# Side-chain recognition between a minibinder and a Leptospiraceae lipoprotein

The starting design was a helical minibinder of 85 residues that lay with its first and fourth helices against a TIGR04452 family lipoprotein from Leptospiraceae. All structures and binding effects described here were computed, and none was measured.

Target sequence: MVPILLLGLSFFVRCSSEETISVEDAQSQVFSAVQYVSKKCGDPAPSPPLIVFDEVYKRNLDLCTIAITRTECPFLGYPISCVLMYLDKEASNIPWYVNYEELNKIKFP

Starting binder sequence: QSPEEMLDKVESGMLKNLKFDGKKLGMEDEVEDAVEELERERRRHRRRMSASERRRFLIRFARRLRRKFPQLANQFRTVLFILLQ

This is the structural model for those sequences.
């Protein structure tokens, strides 16, 4: 017997963004985003490849892979937001004076 | 993976995009001067900076570049957001 209040509490817990993703799953998500843009642009993926070395926070991974999928052609580099994958904490909220599209403009390597 | 790798990517991305946009805006000389200033300041550190020192160095430099190149302020706000994590 699970009362409606317990289901509501589960919903609030799911609003937490502290979830981490394994190396294998995160690398797969990165690879999928890279393949999508490479195909869209008709360009090879930038070298060196973007490698995931350790588990990552889901928020930080999503900020990276969403930015990758939104990359304008030609595919010349990875969006700078991808460095957030390497943080040992969840990235802070993006300030109002920084918009997500501006994050995509700076590329590396 | 490491703070040094993160800082390498941020620095290279910032400088690459500054050079690209400087060329587009006809400001190649001003950008070259700013890059040379960065290299001179880096050379003044007789030993290798720690990750914390390098992060603070890059924050100071990004703030200076934002003032120097108001046309590129959005780019430097983005760099500062990443560095201040």
């Amino acid at each position: 017997m699970v009362p409606i209040l317990l289901l509501g509490l589960s919903f609030f817990v799911r609003c937490s963004s502290e979830e981490t993703i394994s190396v294998e799953d995160a690398q797969s998500q990165v690879f999928s985003a890279v393949q999508y843009v490479s195909k869209k642009c008709g360009d090879p993926a930038p070298s060196p490849p973007l490698i995931v070395f350790d588990e990552v926070y889901k928020r930080n991974l999503d900020l990276c892979t969403i930015a990758i999928t939104r990359t304008e052609c030609p595919f010349l580099g990875y969006p700078i937001s991808c460095v957030l994958m390497y943080l040992d904490k969840e990235a802070s909220n993006i300030p109002w004076y920084v918009n997500y599209e501006e994050l995509n403009k700076i590329k590396f390597p | 993976q490491s703070p040094e790798e993160m800082l390498d990517k941020v620095e290279s991305g910032m400088l690459k995009n500054l050079k690209f946009d400087g060329k587009k805006l006809g400001m190649e000389d001003e950008v070259e001067d700013a890059v040379e200033e960065l290299e001179r300041e880096r050379r003044r550190h007789r030993r290798r900076m720690s990750a914390s020192e390098r992060r603070r160095f890059l924050i100071r430099f990004a703030r200076r570049l934002r003032r120097k190149f108001p046309q590129l302020a959005n780019q430097f706000r983005t760099v500062l957001f990443i560095l201040l994590q």

On binder helix 1, M6, K9 and V10 gathered around target V83, while N17 met target I106. On helix 4, T78, F81 and I82 covered a largely nonpolar target surface that included I80, I94, P95 and L103. The binder's last residue, Q85, formed hydrogen bonds with a target loop at K89 and S92.

## Q to E at position 1

Benchmarked against the starting design, the mutant with Q to E at position 1 ranked lower for predicted binding. Binder Q1 had rested against target F53, whereas the mutant could not be placed reliably. A negative charge may have suited that aromatic neighbor less well than a neutral amide, and Q1 stayed.

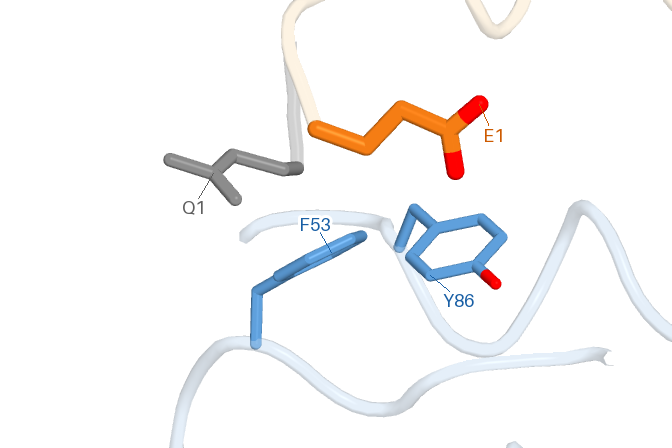
Q to E at position 1, with the old side chain in gray, the new one in orange, and target F53 and Y86 in blue. Dashes in these pictures mark polar contacts in a single prediction; the text follows the consensus of the predictions, so the two can differ.

## N to F at position 17

In this binder, N to F at position 17 boosted predicted binding, and the substitution was carried forward. Both side chains touched target I106, but a phenyl ring probably made a better partner for isoleucine than a polar amide did. Elsewhere, binder S12, K16 and T78 gained contacts with target P109, K107 and V98, respectively, while Q1 left target F53.

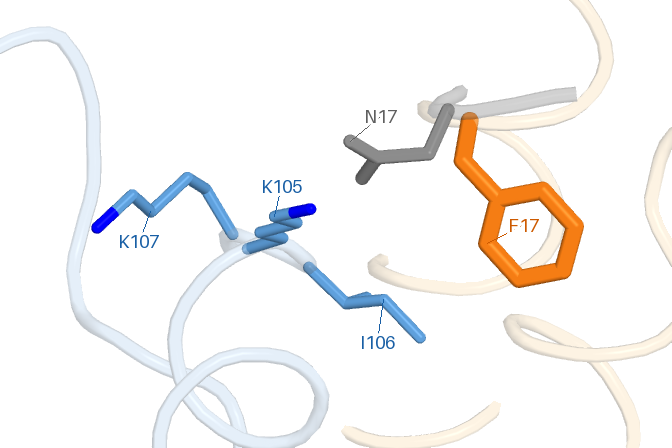
N to F at position 17, beside target K105, I106 and K107.

## M to D at position 6

For binding to the target, M to D at position 6 was predicted to be highly detrimental. Binder M6 had nestled among target V83, Y86 and L87, and no dependable arrangement emerged with aspartate. A short, charged side chain would both lose nonpolar contact and be costly to withdraw from water.

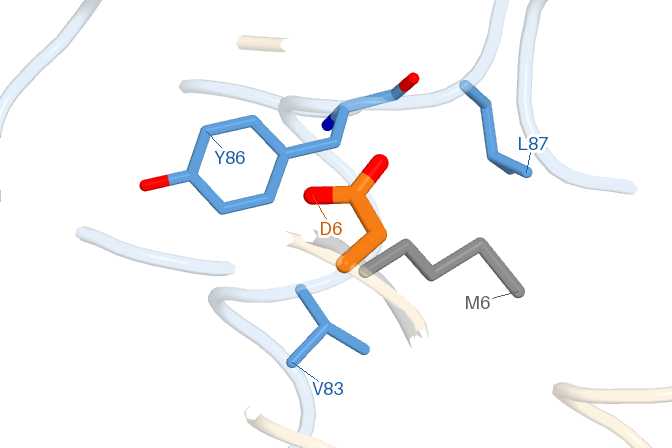
M to D at position 6, overlaid on the earlier pose near target V83, Y86 and L87.

## K to Y at position 9

Introduced into the best design so far, K to Y at position 9 was a setback for modelled binding, and the mutant was set aside. Tyrosine kept the lysine's target partners, V83, Y86 and F108. The cost may have arisen elsewhere, since binder S12 parted from target P109 and binder T78 from target V98.

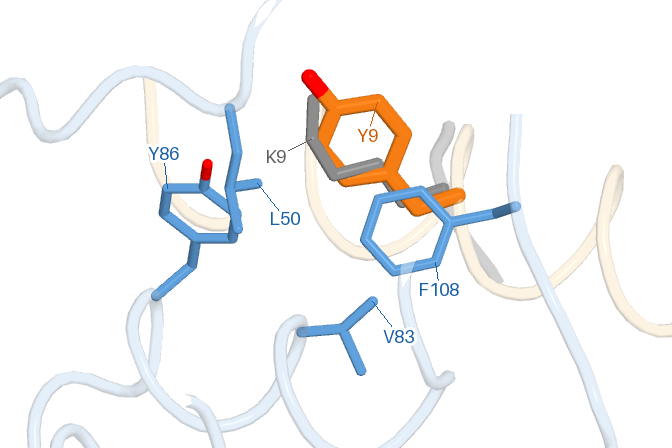
K to Y at position 9, among target L50, V83, Y86 and F108.

## K to M at position 9

With K to M at position 9, the binder was expected to grip the target less tightly. Methionine reached the same target residues as lysine, but binder T78 again lost target V98. Greater hydrophobicity at this position was apparently not enough to help.

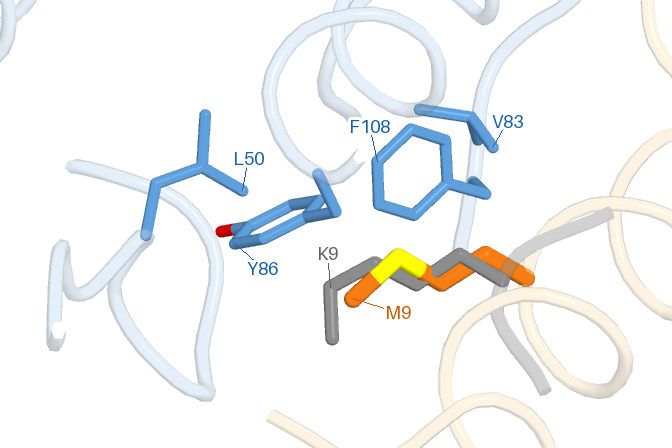
K to M at position 9, among target L50, V83, Y86 and F108.

## K to F at position 16

Against the best design so far, the mutant with K to F at position 16 ranked far lower for computed binding. Binder K16 had lain alongside target K107, and the mutant's placement was uncertain. A flexible chain with a water-loving tip may have suited this site better than a rigid ring.

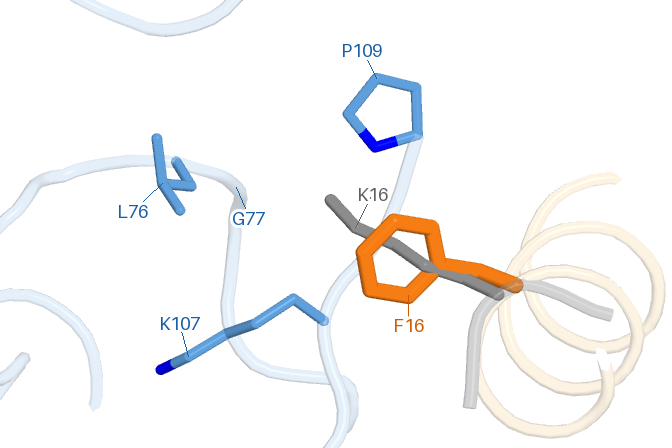
K to F at position 16, near target L76, G77, K107 and P109.

## I to Y at position 82

On helix 4, I to Y at position 82 sharply reduced predicted binding. Binder I82 had fitted against target I80, V83 and L103, and the mutant yielded no trustworthy complex. Tyrosine was plausibly too long for this aliphatic cluster, and its hydroxyl too polar.

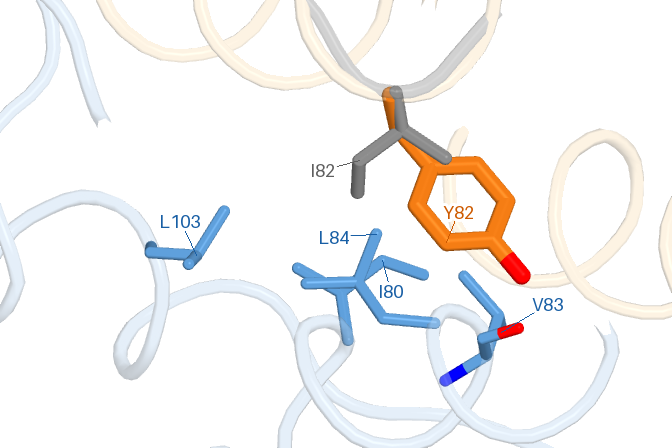
I to Y at position 82, overlaid on the earlier pose near target I80, V83, L84 and L103.

## G to L at position 13

For modelled binding, G to L at position 13 was severely detrimental. Binder G13 had only grazed target I80, I106, K107 and F108, and leucine left the docking unresolved. Light contact at a glycine need not signal a cavity, because the helix may already pass too close to admit a large side chain.

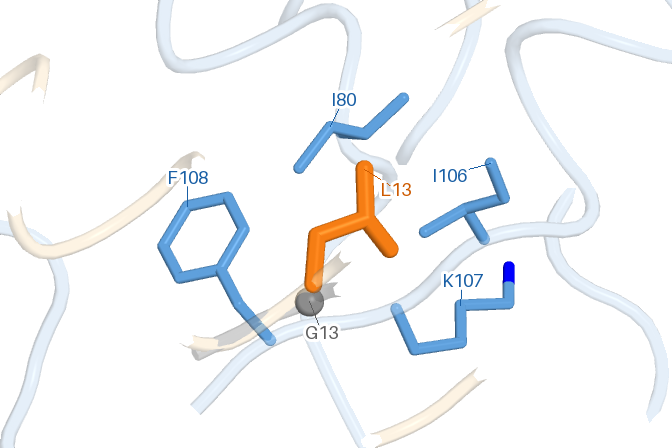
G to L at position 13, overlaid on the earlier pose near target I80, I106, K107 and F108.

## K to I at position 9

The substitution K to I at position 9 set predicted binding back. The shorter, branched isoleucine retained target V83 and F108 but no longer reached Y86. Binder Q1 replaced E5 against target F53, while binder S12 and K16 lost their target contacts, suggesting a less favorable seating of helix 1.

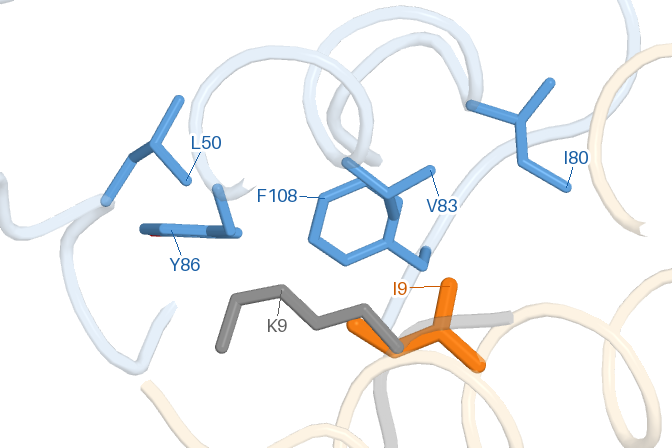
K to I at position 9, among target L50, I80, V83, Y86 and F108.

## K to Y at position 9 and T to S at position 78

The form combining K to Y at position 9 with T to S at position 78 was predicted to grip the target more tightly, and both substitutions were carried forward. Binder Y9 kept target V83, Y86 and F108, while S78 kept target L103 but gave up V98 and I106. Binder K16, Q75 and F81 also lost contact with target K107, I106 and L103, respectively.

The tyrosine alone had been unfavorable in the same background, so serine made the difference in its presence, although serine was never tried alone. The thinner contacts did not explain the gain. Removing a methyl group may have let the two helices settle differently.

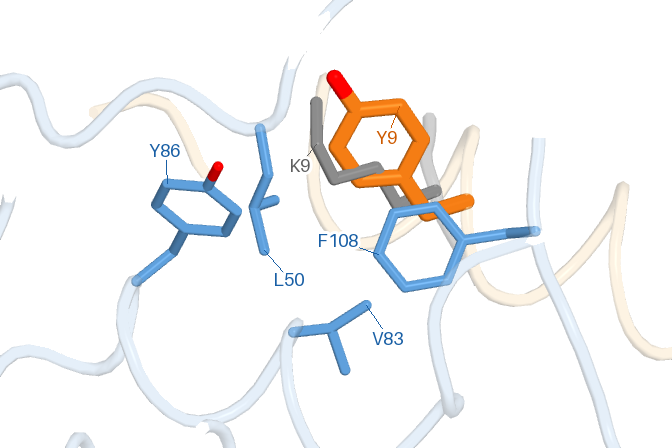
K to Y at position 9 in the double mutant, among target L50, V83, Y86 and F108.

## G to K at position 13

Benchmarked against this new best design, the mutant with G to K at position 13 ranked far lower for predicted binding. Glycine had brushed target I106 and K107, and lysine gave no well-defined complex. That both leucine and lysine fared badly pointed to size as the likely obstacle.

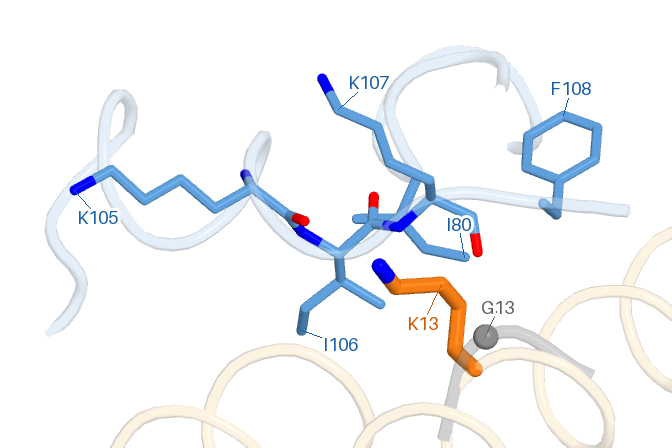
G to K at position 13, overlaid on the earlier pose near target I80, I106, K107 and F108.

## E to R at position 5 and Q to R at position 85

Together, E to R at position 5 and Q to R at position 85 greatly reduced computed binding. Binder R5 leaned on target F53 and Y86, where E5 had only skimmed F53. Binder R85 still hydrogen-bonded to target S92, but lacked the glutamine's bond to the S92 backbone, its main-chain bond to target K89, and its contacts with target L84 and L87. These losses suggested a cause, though this mutant could not separate the substitutions.

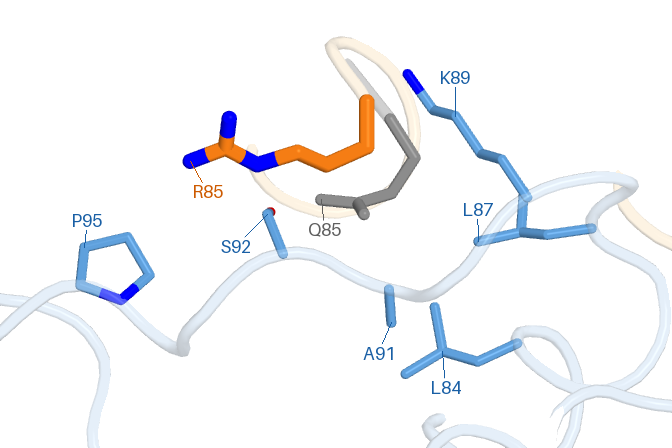
Q to R at position 85 in the double mutant, near target L84, L87, K89 and S92.

## Q to R at position 85

On its own, Q to R at position 85 was strongly detrimental to predicted binding, and no reliable binding mode was found. Glutamine's amide can both donate and accept hydrogen bonds, and the longer, charged arginine probably could not reproduce its fit at target S92. This substitution sufficed for a large loss, leaving the effect of binder R5 unknown.

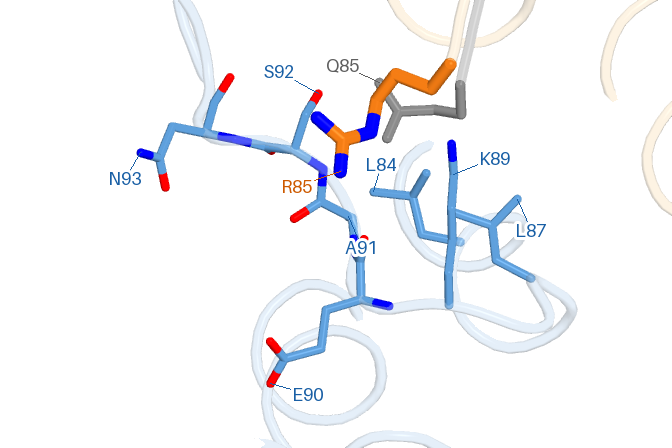
Q to R at position 85, overlaid on the earlier pose near target L84, L87, K89 and S92.

## I to Q at position 82

Introduced into this binder, I to Q at position 82 was a major setback for modelled binding. Binder I82 had by now settled against target L84 and L103, and the mutant had no convincing position on the target. An amide between leucines would presumably shed water without finding replacement hydrogen bonds.

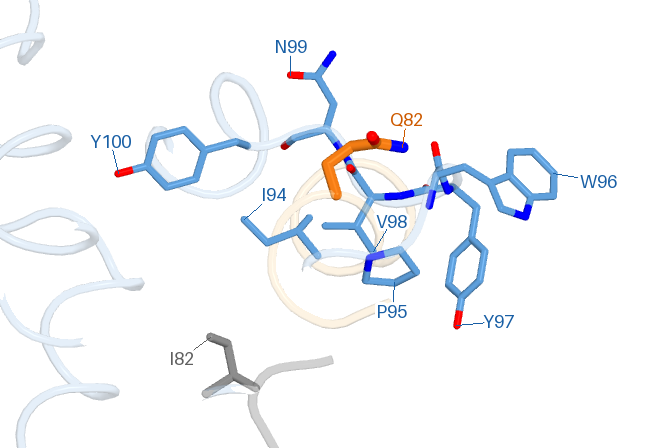
I to Q at position 82, overlaid on the earlier pose, with target residues I94 through Y100.

## S to I at position 78

With S to I at position 78, the binder was expected to hold the target far less tightly. Isoleucine added target E102 and I106 to the existing L103 contact. However, binder F81 lost target V98, binder I82 exchanged target L103 for I80, and binder S12 lost a hydrogen bond to the backbone of target P109. The extra bulk seemed to gain local contact at the expense of the wider fit.

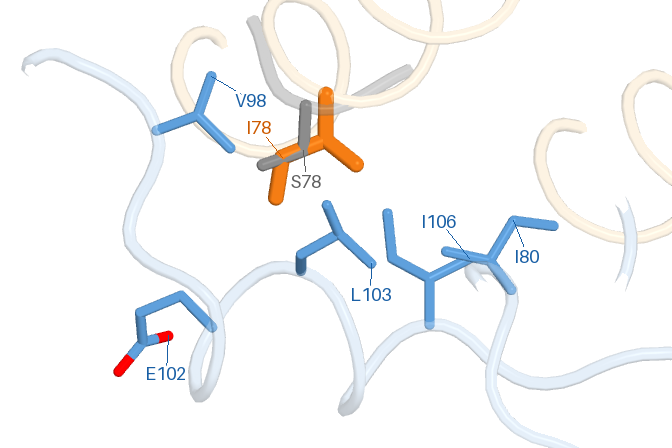
S to I at position 78, among target I80, V98, E102, L103 and I106.

## R to A at position 66

Compared with the best design so far, the mutant with R to A at position 66 ranked far lower for predicted binding and could not be docked with certainty. Binder R66, on helix 3, had made no lasting contact with the target, so the interface offered no explanation. It may have supported the binder's own fold.

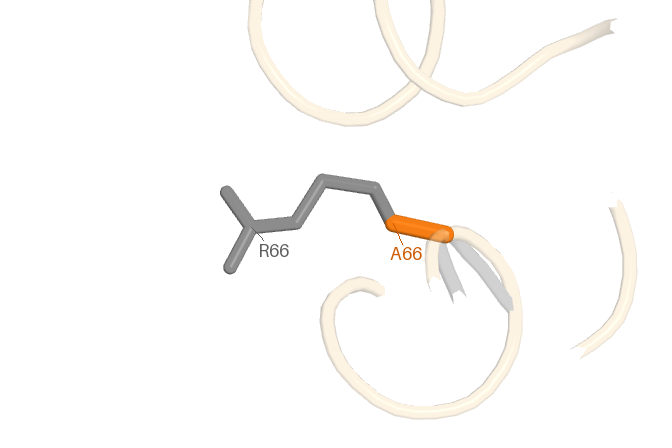
R to A at position 66, overlaid on the earlier pose, with no target residue near enough to draw.

## Q to M at position 75

In this binder, Q to M at position 75 reduced computed binding. Methionine made fuller contact with target I106 than glutamine had, and binder F17 reached target K105. Binder S12, however, lost its hydrogen bond to the backbone of target P109, which may have outweighed those gains.

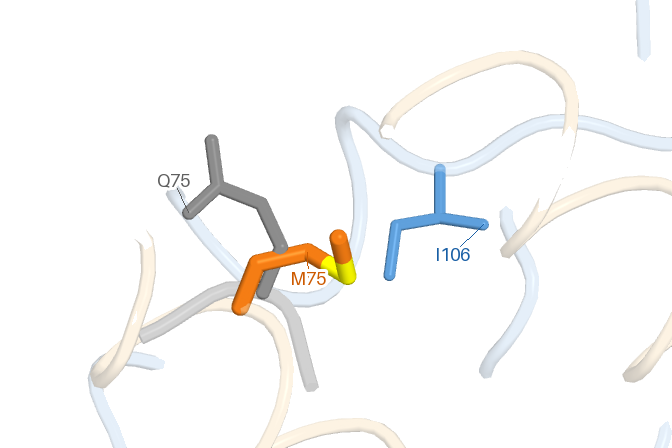
Q to M at position 75, beside target I106.

## R to W at position 77

For predicted binding, R to W at position 77 was very harmful. Binder R77 had lain against target Y97, and tryptophan left the complex poorly defined. Arginine can offer an aromatic ring both a flexible chain and a positive charge, which a bulky, neutral indole perhaps could not replace.

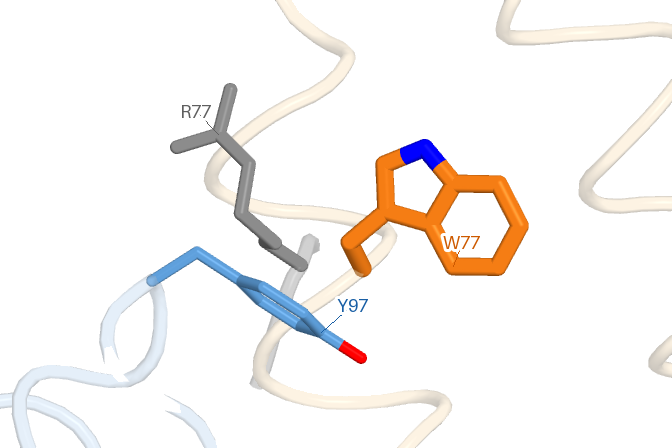
R to W at position 77, beside target Y97.

## E to Q at position 5

Introduced into the best design so far, E to Q at position 5 was an improvement for predicted binding and was retained. Binder E5 had made glancing contact with target F53, and Q5 touched F53 and Y86 only lightly. These contacts hardly explained the gain, though removing a negative charge beside aromatic rings may have helped.

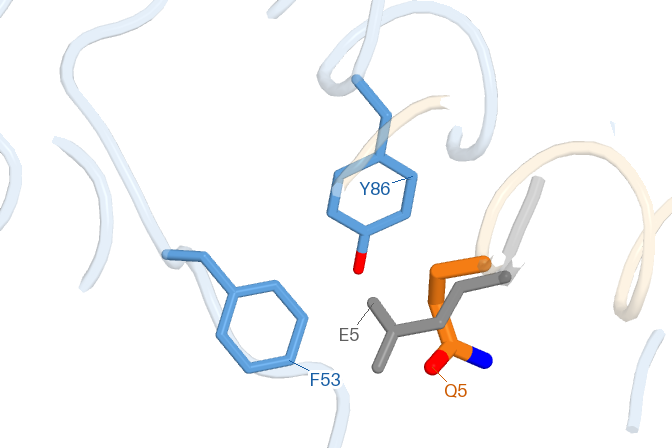
E to Q at position 5, beside target F53 and Y86.

## The final design and what the predictions favored

The best design overall carried E to Q at position 5, K to Y at position 9, N to F at position 17 and T to S at position 78. It ranked far above the start for predicted binding, and its interface was modelled with confidence.

Final binder sequence: QSPEQMLDYVESGMLKFLKFDGKKLGMEDEVEDAVEELERERRRHRRRMSASERRRFLIRFARRLRRKFPQLANQFRSVLFILLQ

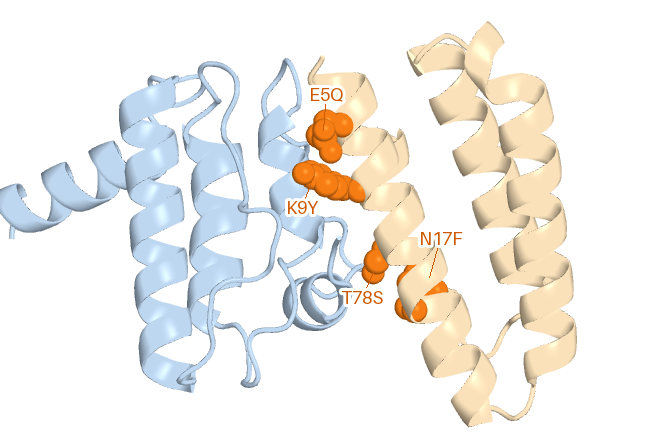
The final complex, with the target in pale blue, the binder in pale orange and the substituted side chains as orange spheres.

On binder helix 1, the predictions favored nonpolar M6 and V10 around target V83, an aromatic F17 against target I106, and a neutral amide at position 5. Glycine was preferred at position 13, and polar S12 and K16 ended up hydrogen-bonded to the backbone of target P109. Tyrosine at binder position 9 was favored only alongside the small S78.

On helix 4, the modelled interface rested on R77 against target Y97, the ring of F81 against target I94, P95 and V98, and aliphatic I82 against target L84 and L103. Binder Q85 supplied hydrogen bonds to the loop at target K89 and S92.

The predictions argued against acidic residues at binder positions 1 and 6, bulk at 13 and 78, aromatic replacements at 16 and 77, polar groups at 82, arginine at 85, and removal of the R66 side chain. Added hydrophobicity at positions 9, 75 or 78 was no sure route to better predicted binding, and a new contact had to be weighed against those lost elsewhere.